Working through a helical minibinder against a BlaI/MecI/CopY family regulator, change by change

The target is a BlaI/MecI/CopY family transcriptional regulator from Eubacteriales, a family best known for repressors that control beta-lactam resistance genes. The sequence may be one domain of it.
Target sequence: MLKKTITPIEKKVMMSIWCTDHPMALAELVQTVNNRYGTDWKPQTISTYLAKLVVKKYLRFERAGRVFLYYPEVTQEEFTIHELKDFFEYYDTFNGEDFLNALQESGKLTPEDLAEIKQFLDSSEK
The binder is a 67-residue minibinder with three helices.
Starting binder: MSELIEELMRAIEALADEIEEAEENGESEERIFELTLTYAFLSVIYAYLLKGGDEEKARRMLNRFFQ

Here is the predicted structure of the unmutated complex.
Amino acid sequence: MLKKTITPIEKKVMMSIWCTDHPMALAELVQTVNNRYGTDWKPQTISTYLAKLVVKKYLRFERAGRVFLYYPEVTQEEFTIHELKDFFEYYDTFNGEDFLNALQESGKLTPEDLAEIKQFLDSSEK
Amino acid sequence: MSELIEELMRAIEALADEIEEAEENGESEERIFELTLTYAFLSVIYAYLLKGGDEEKARRMLNRFFQ
């Protein structure tokens, strides 16, 4: 099932969750997000984004005593691959072949590098 | 999570913000294209590493791209 698009702020919340090695309740999530991005977002603000991410099927929660623990339903790998595909579709002129041509024309990579990237992109089209 | 994967994730996030800002500010098409190419390249390297790709190859490609 296709995942719904998330906003930049929702992405920051997801990144904080993916980079933490355990499920978190709201209080810890607020601290983690604020520490990671240097923000001072309030618990109610983060709670709102968590609810949106649950509705969008990026997160689920489980009750643990008096708090809810949040778990990712979309892995970081799945999200990154999906974003890359959307990026190629969104920019229309940046399909995989156009991307490789742009890299080649930049002169920044060797022919061997370009072949490696092409091989990876070809294997990912499934 | 490896240190390189963390660095790439943060760089990709920063580039996404920079592209959005550049578009809002009406920066040149050439500048936006340069940012977009960099974003796509880092995203491909990032995905490559997440799928178990060779970190040393990734570092060499990154070093050459930003030389």
């Amino acid at each position: 099932m296709l995942k719904k698009t998330i906003t930049p702020i929702e992405k920051k919340v997801m990144m904080s969750i993916w980079c933490t090695d355990h499920p978190m309740a709201l209080a810890e999530l607020v601290q983690t997000v604020n520490n990671r991005y240097g923000t001072d977002w309030k618990p109610q603000t983060i709670s709102t984004y968590l609810a949106k991410l649950v509705v969008k099927k990026y997160l689920r929660f489980e009750r643990a005593g008096r708090v809810f623990l949040y778990y990712p339903e979309v892995t970081q790998e799945e999200f990154t691959i999906h974003e890359l595909k959307d990026f190629f579709e969104y920019y229309d002129t940046f399909n995989g072949e156009d991307f490789l041509n742009a890299l080649q024309e930049s002169g920044k990579l060797t022919p061997e590098d370009l072949a490696e990237i092409k091989q990876f992109l070809d294997s990912s089209e499934k | 999570m490896s240190e390189l994967i963390e660095e790439l994730m943060r760089a990709i996030e920063a580039l996404a913000d920079e592209i959005e800002e550049a578009e809002e500010n009406g920066e040149s098409e050439e500048r936006i294209f340069e940012l977009t190419l960099t974003y796509a390249f880092l995203s491909v390297i990032y995905a490559y590493l997440l799928k178990g790709g060779d970190e040393e190859k990734a570092r060499r490609m990154l070093n050459r791209f930003f030389q």

Everything below, structures and binding outcomes alike, came out of computer modelling; nothing was measured in a lab.

The site on the target is mostly helical, and it has three characters. The middle is greasy and aromatic: F87, F88, Y91, F94, F99, A102 and L103, running on to L109, I117, F120 and L121. One edge has M15, C19, R36 and Y37. The other polar points are Q76 and E77 on one side, and D113 and E116 on another. In the starting model, helix 2 of the binder lay over the greasy middle, helix 1 reached the M15/R36 edge, and helix 3 sat near D113 and E116. Each trial altered several binder residues at once and was compared with the running best.

Trial 1 changed M9T on helix 1, plus T36M and Y46L on helix 2. With these three, the association of this binder with the target seems to improve, by prediction. M9 had packed against target M15 and C19; T9 kept M15 and gained a hydrogen bond to Q76. T36 had touched F87 and F94, and M36 added Y91. Y46 gave up its hydrogen bond to Q76 and kept only T80 as L46. The longer, greasier side chain at 36 probably suits that aromatic patch, though the three changes can't be separated. All three were carried forward.

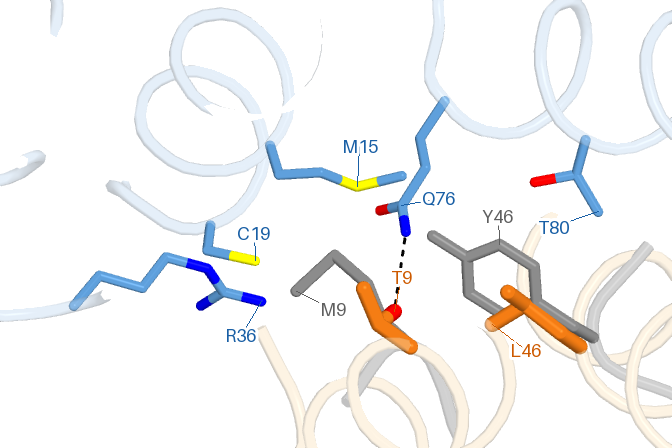
Close-up of M9T and Y46L in trial 1, with the old side chains in gray, the new ones in orange, and target residues M15, C19, R36, Q76 and T80 in blue. Throughout, dashed lines are the polar contacts of just the one model drawn; the discussion ignores those that don't recur across predictions.

Trial 2 changed R10W on helix 1 and F41M on helix 2. Under this pair, the predicted affinity of this binder moves upward. R10 had sat against target R36, positive beside positive; W10 packed on both R36 and Y37. F41 had packed on F99, L109 and I117, and M41 held those while adding L103. Removing the like charges next to R36 is a plausible part of the gain. Both changes joined the running best.

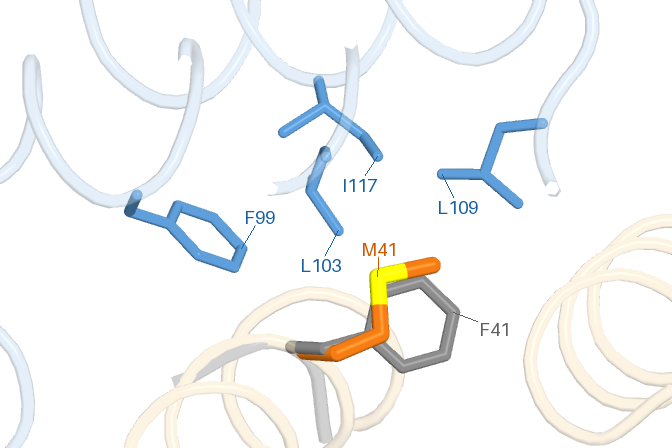
Close-up of F41M in trial 2, with target residues F99, L103, L109 and I117.

Trial 3 changed M1P at the start of the chain, E6K on helix 1, and L37V and K51R on helix 2. After these, the binder is predicted to bind tighter. P1 packed on target C19 and D21, where M1 had reached only C19. E6 lost a salt bridge with R36, and K6 made just slight contact with C19. V37 kept F94, F99 and A102 but let go of L103. R51 kept the salt bridge its predecessor had with E77 and also packed on F120. The contacts show both gains and losses, so they don't say which change helped. All four were carried forward.

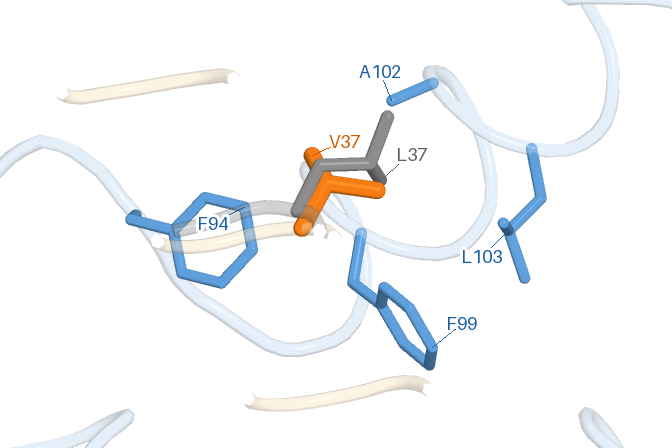
Close-up of L37V in trial 3, with target residues F94, F99, A102 and L103.

Trial 4 changed M36W and L46I on helix 2 and K57N on helix 3. The complex between the target and this variant is predicted to bind far less tightly than the running best. M36 had packed on F87, Y91 and F94; W36 had only a marginal touch on F87. I46 likewise had little left of L46's packing on T80. At 57, a salt bridge with E116 became a plain hydrogen bond. Tryptophan may simply be too bulky for the space M36 filled, but two other changes came with it. The running best stayed.

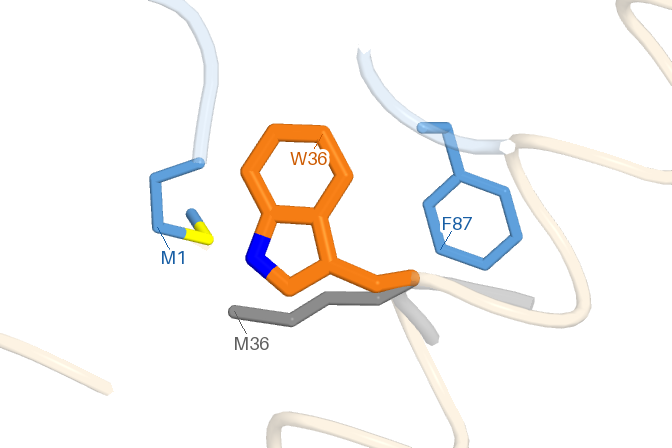
Close-up of M36W in trial 4, the old binder laid onto the new pose, with target residues M1 and F87.

Trial 5 changed Y39H, A40M and A47T on helix 2, and Q67E at the tail. Note re this set: it greatly weakens predicted affinity for the target. Y39 had packed on target F87, while H39 only grazed E83. A40 had touched F88, F94 and F99; M40 touched F87 and F99. T47 swapped F120 for I81 and L84. Residue 67 hardly met the target either way. A likely contributor is the more polar histidine giving up an aromatic neighbor. None of this was kept.

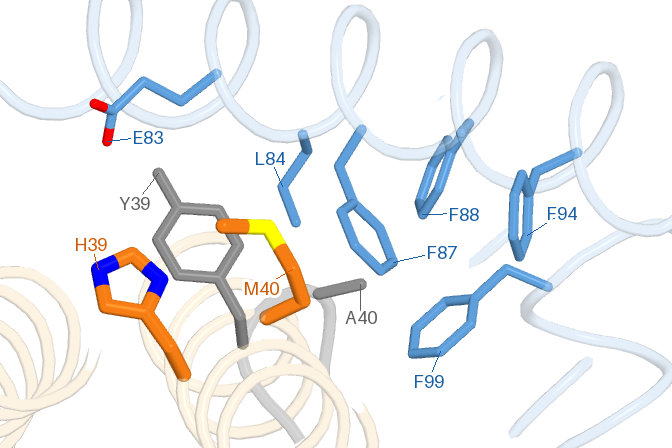
Close-up of A40M and Y39H in trial 5, with target residues E83, L84, F87, F88, F94 and F99.

Trial 6 changed E13D on helix 1, and V37A, Y39V and A40D on helix 2. Under these four, predicted binding to the target is far worse. The model gave no placement it could stand behind, so there are no new contacts to read. What was at stake was E13's contacts with M15, R36 and Y37, V37's packing on F94, F99 and A102, Y39's on F87, and A40's on F88, F94 and F99. A negative charge at 40, among phenylalanines, is a reasonable suspect but not a proven one. The running best was unchanged.

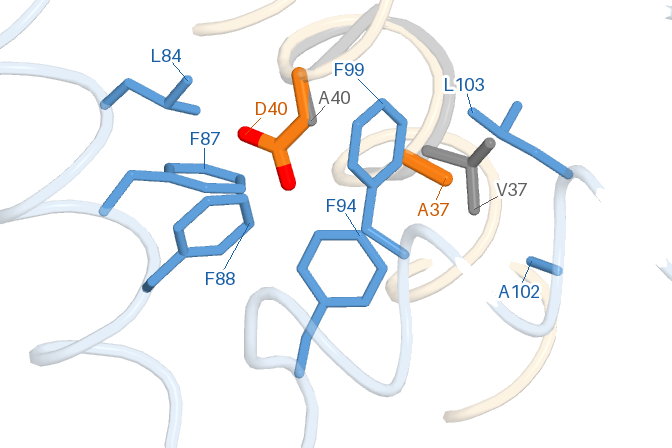
Close-up of A40D and V37A in trial 6, the variant laid onto the earlier design's pose, with target residues L84, F87, F88, F94, F99, A102 and L103.

Trial 7 changed F33H and V44Y on helix 2 and R64N on helix 3. With them, the predicted association of this binder with the target seems to hold. H33 kept F94 but lost A102. Y44 kept I117 and F120 but lost F99. R64 had a salt bridge with D113 and packing on T110, and N64 had almost nothing. The binder's own R60, however, formed a salt bridge with D113, which may have made up for the lost charge pair. With no gain, the earlier design stayed in place.

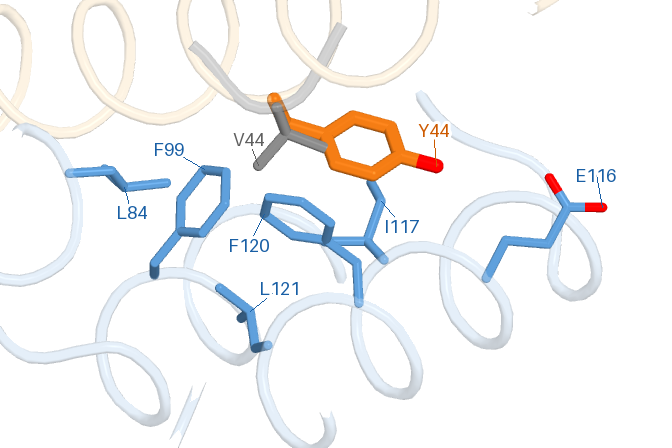
Close-up of V44Y in trial 7, with target residues L84, F99, E116, I117, F120 and L121.

Trial 8 changed W10V and E23Y on helix 1, and M41G and A47V on helix 2. Under this set, the predicted affinity of this binder moves sharply downward. W10's packing on R36 and Y37 shrank to a faint touch on R36. M41 had covered F99, L103, L109 and I117; G41 was only just near the first two. Y23 kept Y91 and added a hydrogen bond to it, and V47 traded F120 for T80, I81 and L121. The two much smaller side chains, at 10 and 41, probably left greasy surface uncovered. The running best stayed.

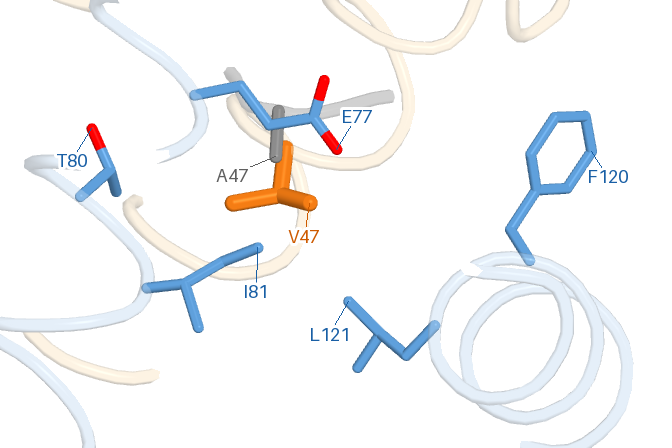
Close-up of A47V in trial 8, with target residues E77, T80, I81, F120 and L121.

Trial 9 changed P1H at the start of the chain, E23Y on helix 1, F33L on helix 2 and K57R on helix 3. After these, the binder is predicted to bind more loosely. H1 had no lasting contact, where P1 had packed on C19 and D21. Y23 still packed on Y91. L33 held F94 but not A102. R57 formed salt bridges with both D113 and E116, one more than K57 had. So an added charge pair did not rescue the set, perhaps because nonpolar packing was lost elsewhere. Nothing was carried forward.

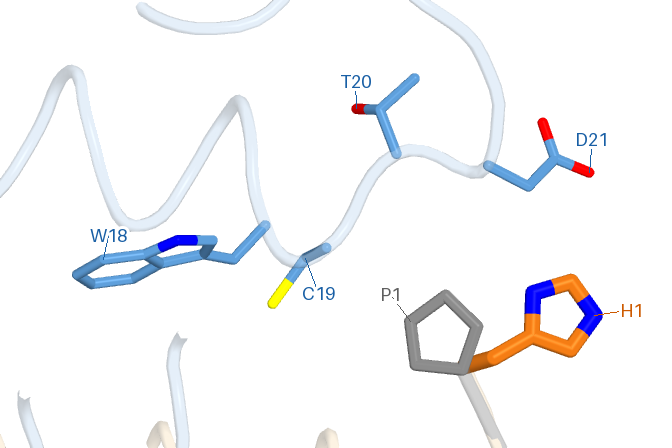
Close-up of P1H in trial 9, with target residues W18, C19, T20 and D21.

Trial 10 changed E13D and E23M, both on helix 1. The complex between the target and this variant is predicted to bind as tightly as the running best. E13 had a salt bridge with R36, a hydrogen bond to Y37 and packing on M15 and Y37. D13 kept M15 and paired with target K12 instead. M23 packed on Y91 just as E23 had. Aspartate is shorter but still negative, so it could pair with a nearby lysine, which may be why little was lost. The running best was retained.

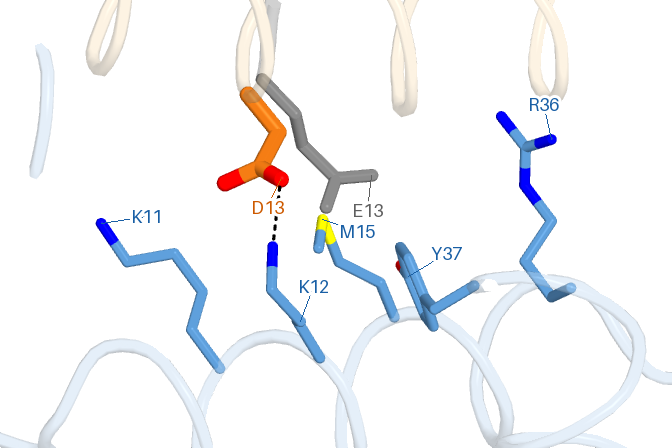
Close-up of E13D in trial 10, with target residues K11, K12, M15, R36 and Y37.

Trial 11 changed M41Q, V44L and L50M on helix 2, and F65Y on helix 3. Note re this set: it weakens predicted affinity for the target by a wide margin. Q41 hydrogen-bonded to the backbone of L103 and to S106, but lost F99 and I117. L44 packed on L84 and I117 in place of F99, I117 and F120. M50 kept Q76 and E77. Y65 moved from L103 to K108 and lost the hydrogen bond its backbone had made there. Polar glutamine is probably a poor trade for methionine on this greasy stretch. These changes were dropped.

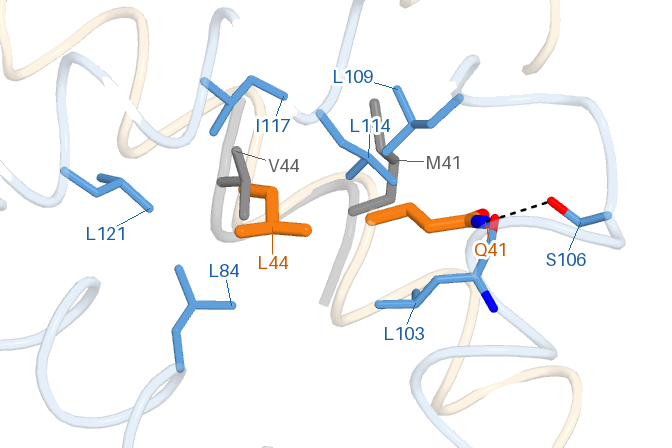
Close-up of M41Q and V44L in trial 11, with target residues L84, L103, S106, L109, L114, I117 and L121.

Trial 12 changed K6F on helix 1 and M36L on helix 2. Under this pair, predicted binding to the target is worse. F6 packed on R36, where K6 had only brushed C19. L36 touched the same F87, Y91 and F94 as M36. Elsewhere, E13 lost its salt bridge with R36, and P1 lost D21. The contacts don't settle which of these mattered. The running best stayed.

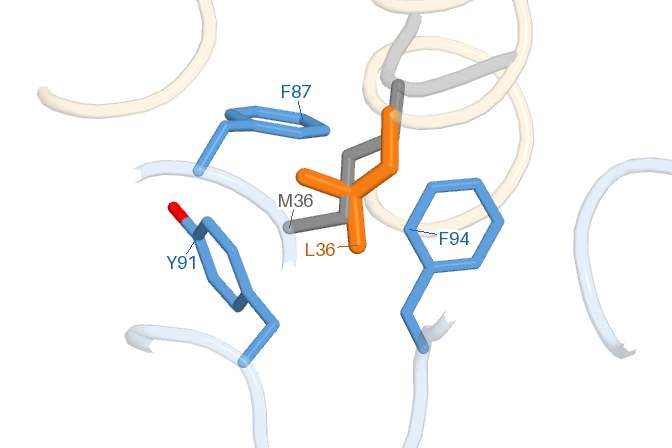
Close-up of M36L in trial 12, with target residues F87, Y91 and F94.

Trial 13 changed K6I on helix 1 and R64D on helix 3. With both, the predicted association of this binder with the target seems to hold. I6 packed on C19. D64 put a negative charge near the target's negative D113, where R64 had made a salt bridge. Again the binder's R60 paired with D113, which probably softened the blow. E13 also lost its salt bridge with R36 here, with no predicted penalty overall. The earlier design was kept.

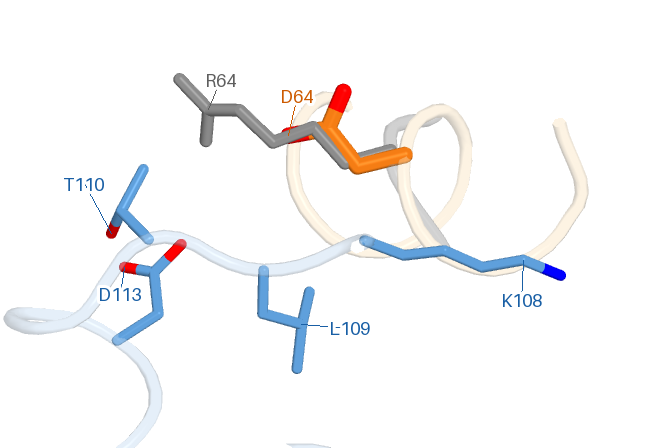
Close-up of R64D in trial 13, with target residues K108, L109, T110 and D113.

Trial 14 changed P1V at the start of the chain, E23S on helix 1 and A40E on helix 2. Under these, the predicted affinity of this binder moves steeply downward. V1 lost C19 and D21 and came only marginally near W18. S23 no longer reached Y91. E40 packed on F87 and F99 but lost F88 and F94, and the whole pose shifted. A charged side chain among phenylalanines is likely unfavorable, though all three changes may share the blame. None was carried forward.

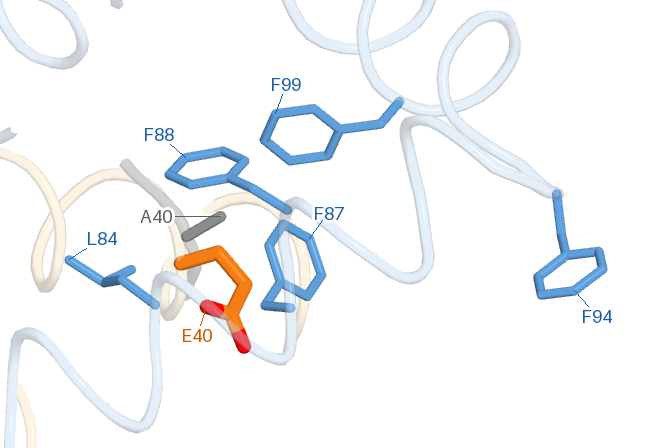
Close-up of A40E in trial 14, with target residues L84, F87, F88, F94 and F99.

Trial 15 changed E13Y on helix 1, Y39H on helix 2 and M61W on helix 3. After these, the binder is predicted to bind much more loosely. Y13 packed on K12 and M15 and hydrogen-bonded to K12, but lost R36 and Y37. H39 still packed on F87. W61 gained a hydrogen bond to D113 and packing on I117. Tyrosine has no negative charge to offer R36, which may be part of the loss. The running best stayed.

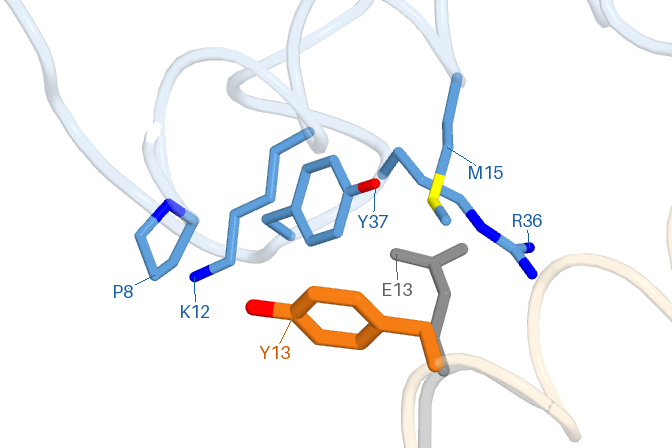
Close-up of E13Y in trial 15, with target residues P8, K12, M15, R36 and Y37.

Trial 16 changed M36V and R51N, both on helix 2. The complex between the target and this variant is predicted to bind far less tightly than the running best. V36 still touched F87, Y91 and F94. N51 kept packing on E77 but lost the salt bridge with it, and lost F120 too. Asparagine is uncharged, so the missing charge pair is a fair partial explanation. Both changes were dropped.

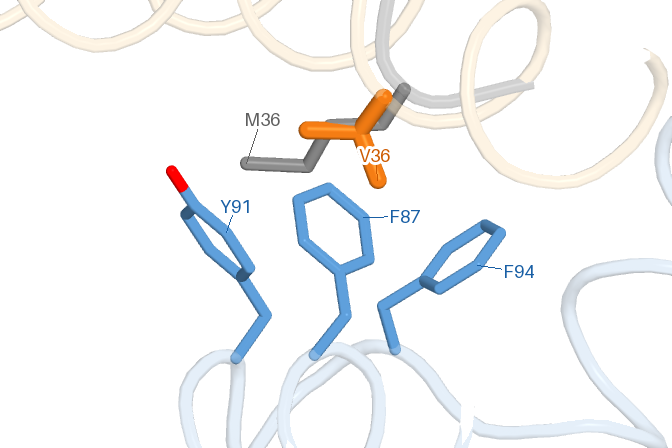
Close-up of M36V in trial 16, with target residues F87, Y91 and F94.

Trial 17 changed P1M at the start of the chain, and M36K and S43T on helix 2. Note re this set: it weakens predicted affinity for the target. M1 kept C19 but lost D21. K36 touched the same three aromatics as M36, and T43 packed on L84 as S43 had. A positive charge may be less at home than methionine in that patch, but the contact list alone doesn't show it. The running best was unchanged.

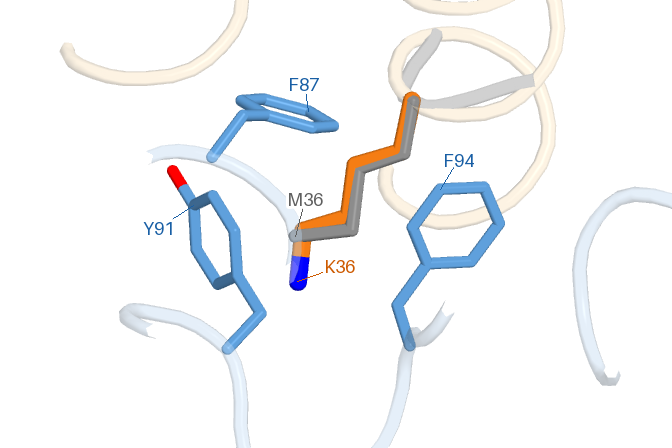
Close-up of M36K in trial 17, with target residues F87, Y91 and F94.

Trial 18 changed W10D on helix 1 and V44W on helix 2. Under this pair, predicted binding to the target is worse. D10 formed a salt bridge with R36 but lost Y37, while E13 lost its own salt bridge with R36. W44 kept I117 and F120 and swapped F99 for E116. The new charge pair seems to have replaced an old one, so it probably added little. Neither change was kept.

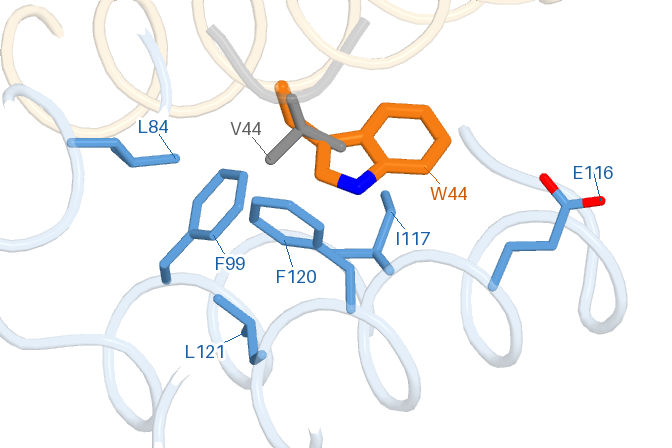
Close-up of V44W in trial 18, with target residues L84, F99, E116, I117, F120 and L121.

Trial 19 changed I5M on helix 1, L50M on helix 2 and F65A on helix 3. With these, the predicted association of this binder with the target seems to deteriorate. M5 lost I5's slight touch on Q76. M50 kept Q76 and E77. A65 kept the backbone hydrogen bond to K108 but not the packing on L103, probably because alanine is so small. The pose shifted as well, and P1 lost C19 and D21. The running best stayed.

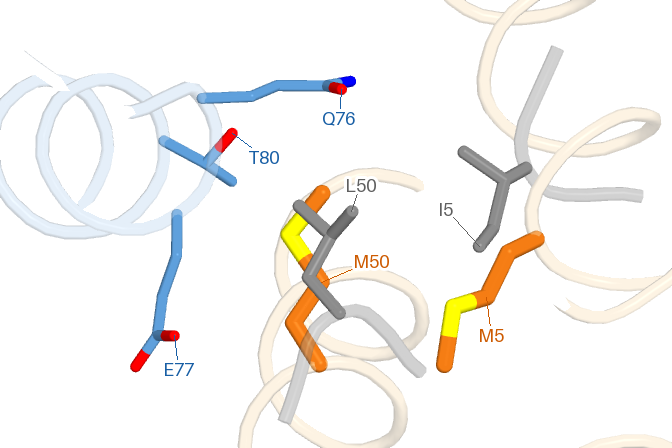
Close-up of L50M and I5M in trial 19, with target residues Q76, E77 and T80.

The overall best is therefore the design from trial 3, carrying M1P, E6K, M9T, R10W, T36M, L37V, F41M, Y46L and K51R. It is predicted to bind far better than the start.
Final binder: PSELIKELTWAIEALADEIEEAEENGESEERIFELMVTYAMLSVILAYLLRGGDEEKARRMLNRFFQ

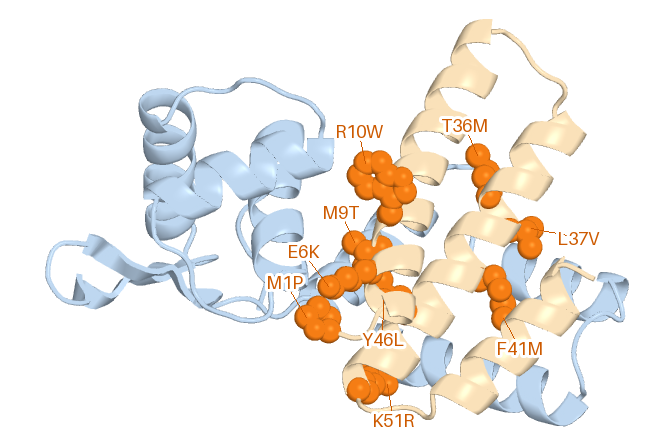
The whole final complex, target in pale blue and binder in pale orange, with the side chains that differ from the start shown as orange spheres.

So what does this target want from a binder? Every trial bundled changes, so treat these as what the predictions favor, not as proven rules.

Helix 2 carries the core. Position 36 faces F87, Y91 and F94, and methionine is favored there; W, L, V and K all came in losing sets, even though L, V and K kept the same contacts. Position 40 favors small alanine against F88, F94 and F99; M, D and E all sat in sets that lost heavily. Position 41 favors a long, greasy methionine over G or Q. Valine at 44 looks good but not essential, since tyrosine appeared in a set that held. At 39, keep the tyrosine on F87: H and V only turned up in large losses.

On helix 1, W10 covers R36 and Y37, and V or D there came with losses. Position 13 seems to want a negative charge: aspartate was tolerated in one pair, though it also sat in a set that lost heavily, as did tyrosine. At the chain start, P1 on C19 and D21 is favored over H, V or M, again only in mixed sets.

At the charged edges, R51 opposite E77 and K57 opposite E116 look worth keeping, though arginine at 57 also salt-bridged E116 within a losing set. R64 is more negotiable, since R60 can apparently take over D113. On helix 3, F65 is best left as a large nonpolar group on L103.

What to avoid, then: charge among the phenylalanines, shrinking the side chains that cover greasy surface, and counting on a new salt bridge or hydrogen bond to pay for lost packing.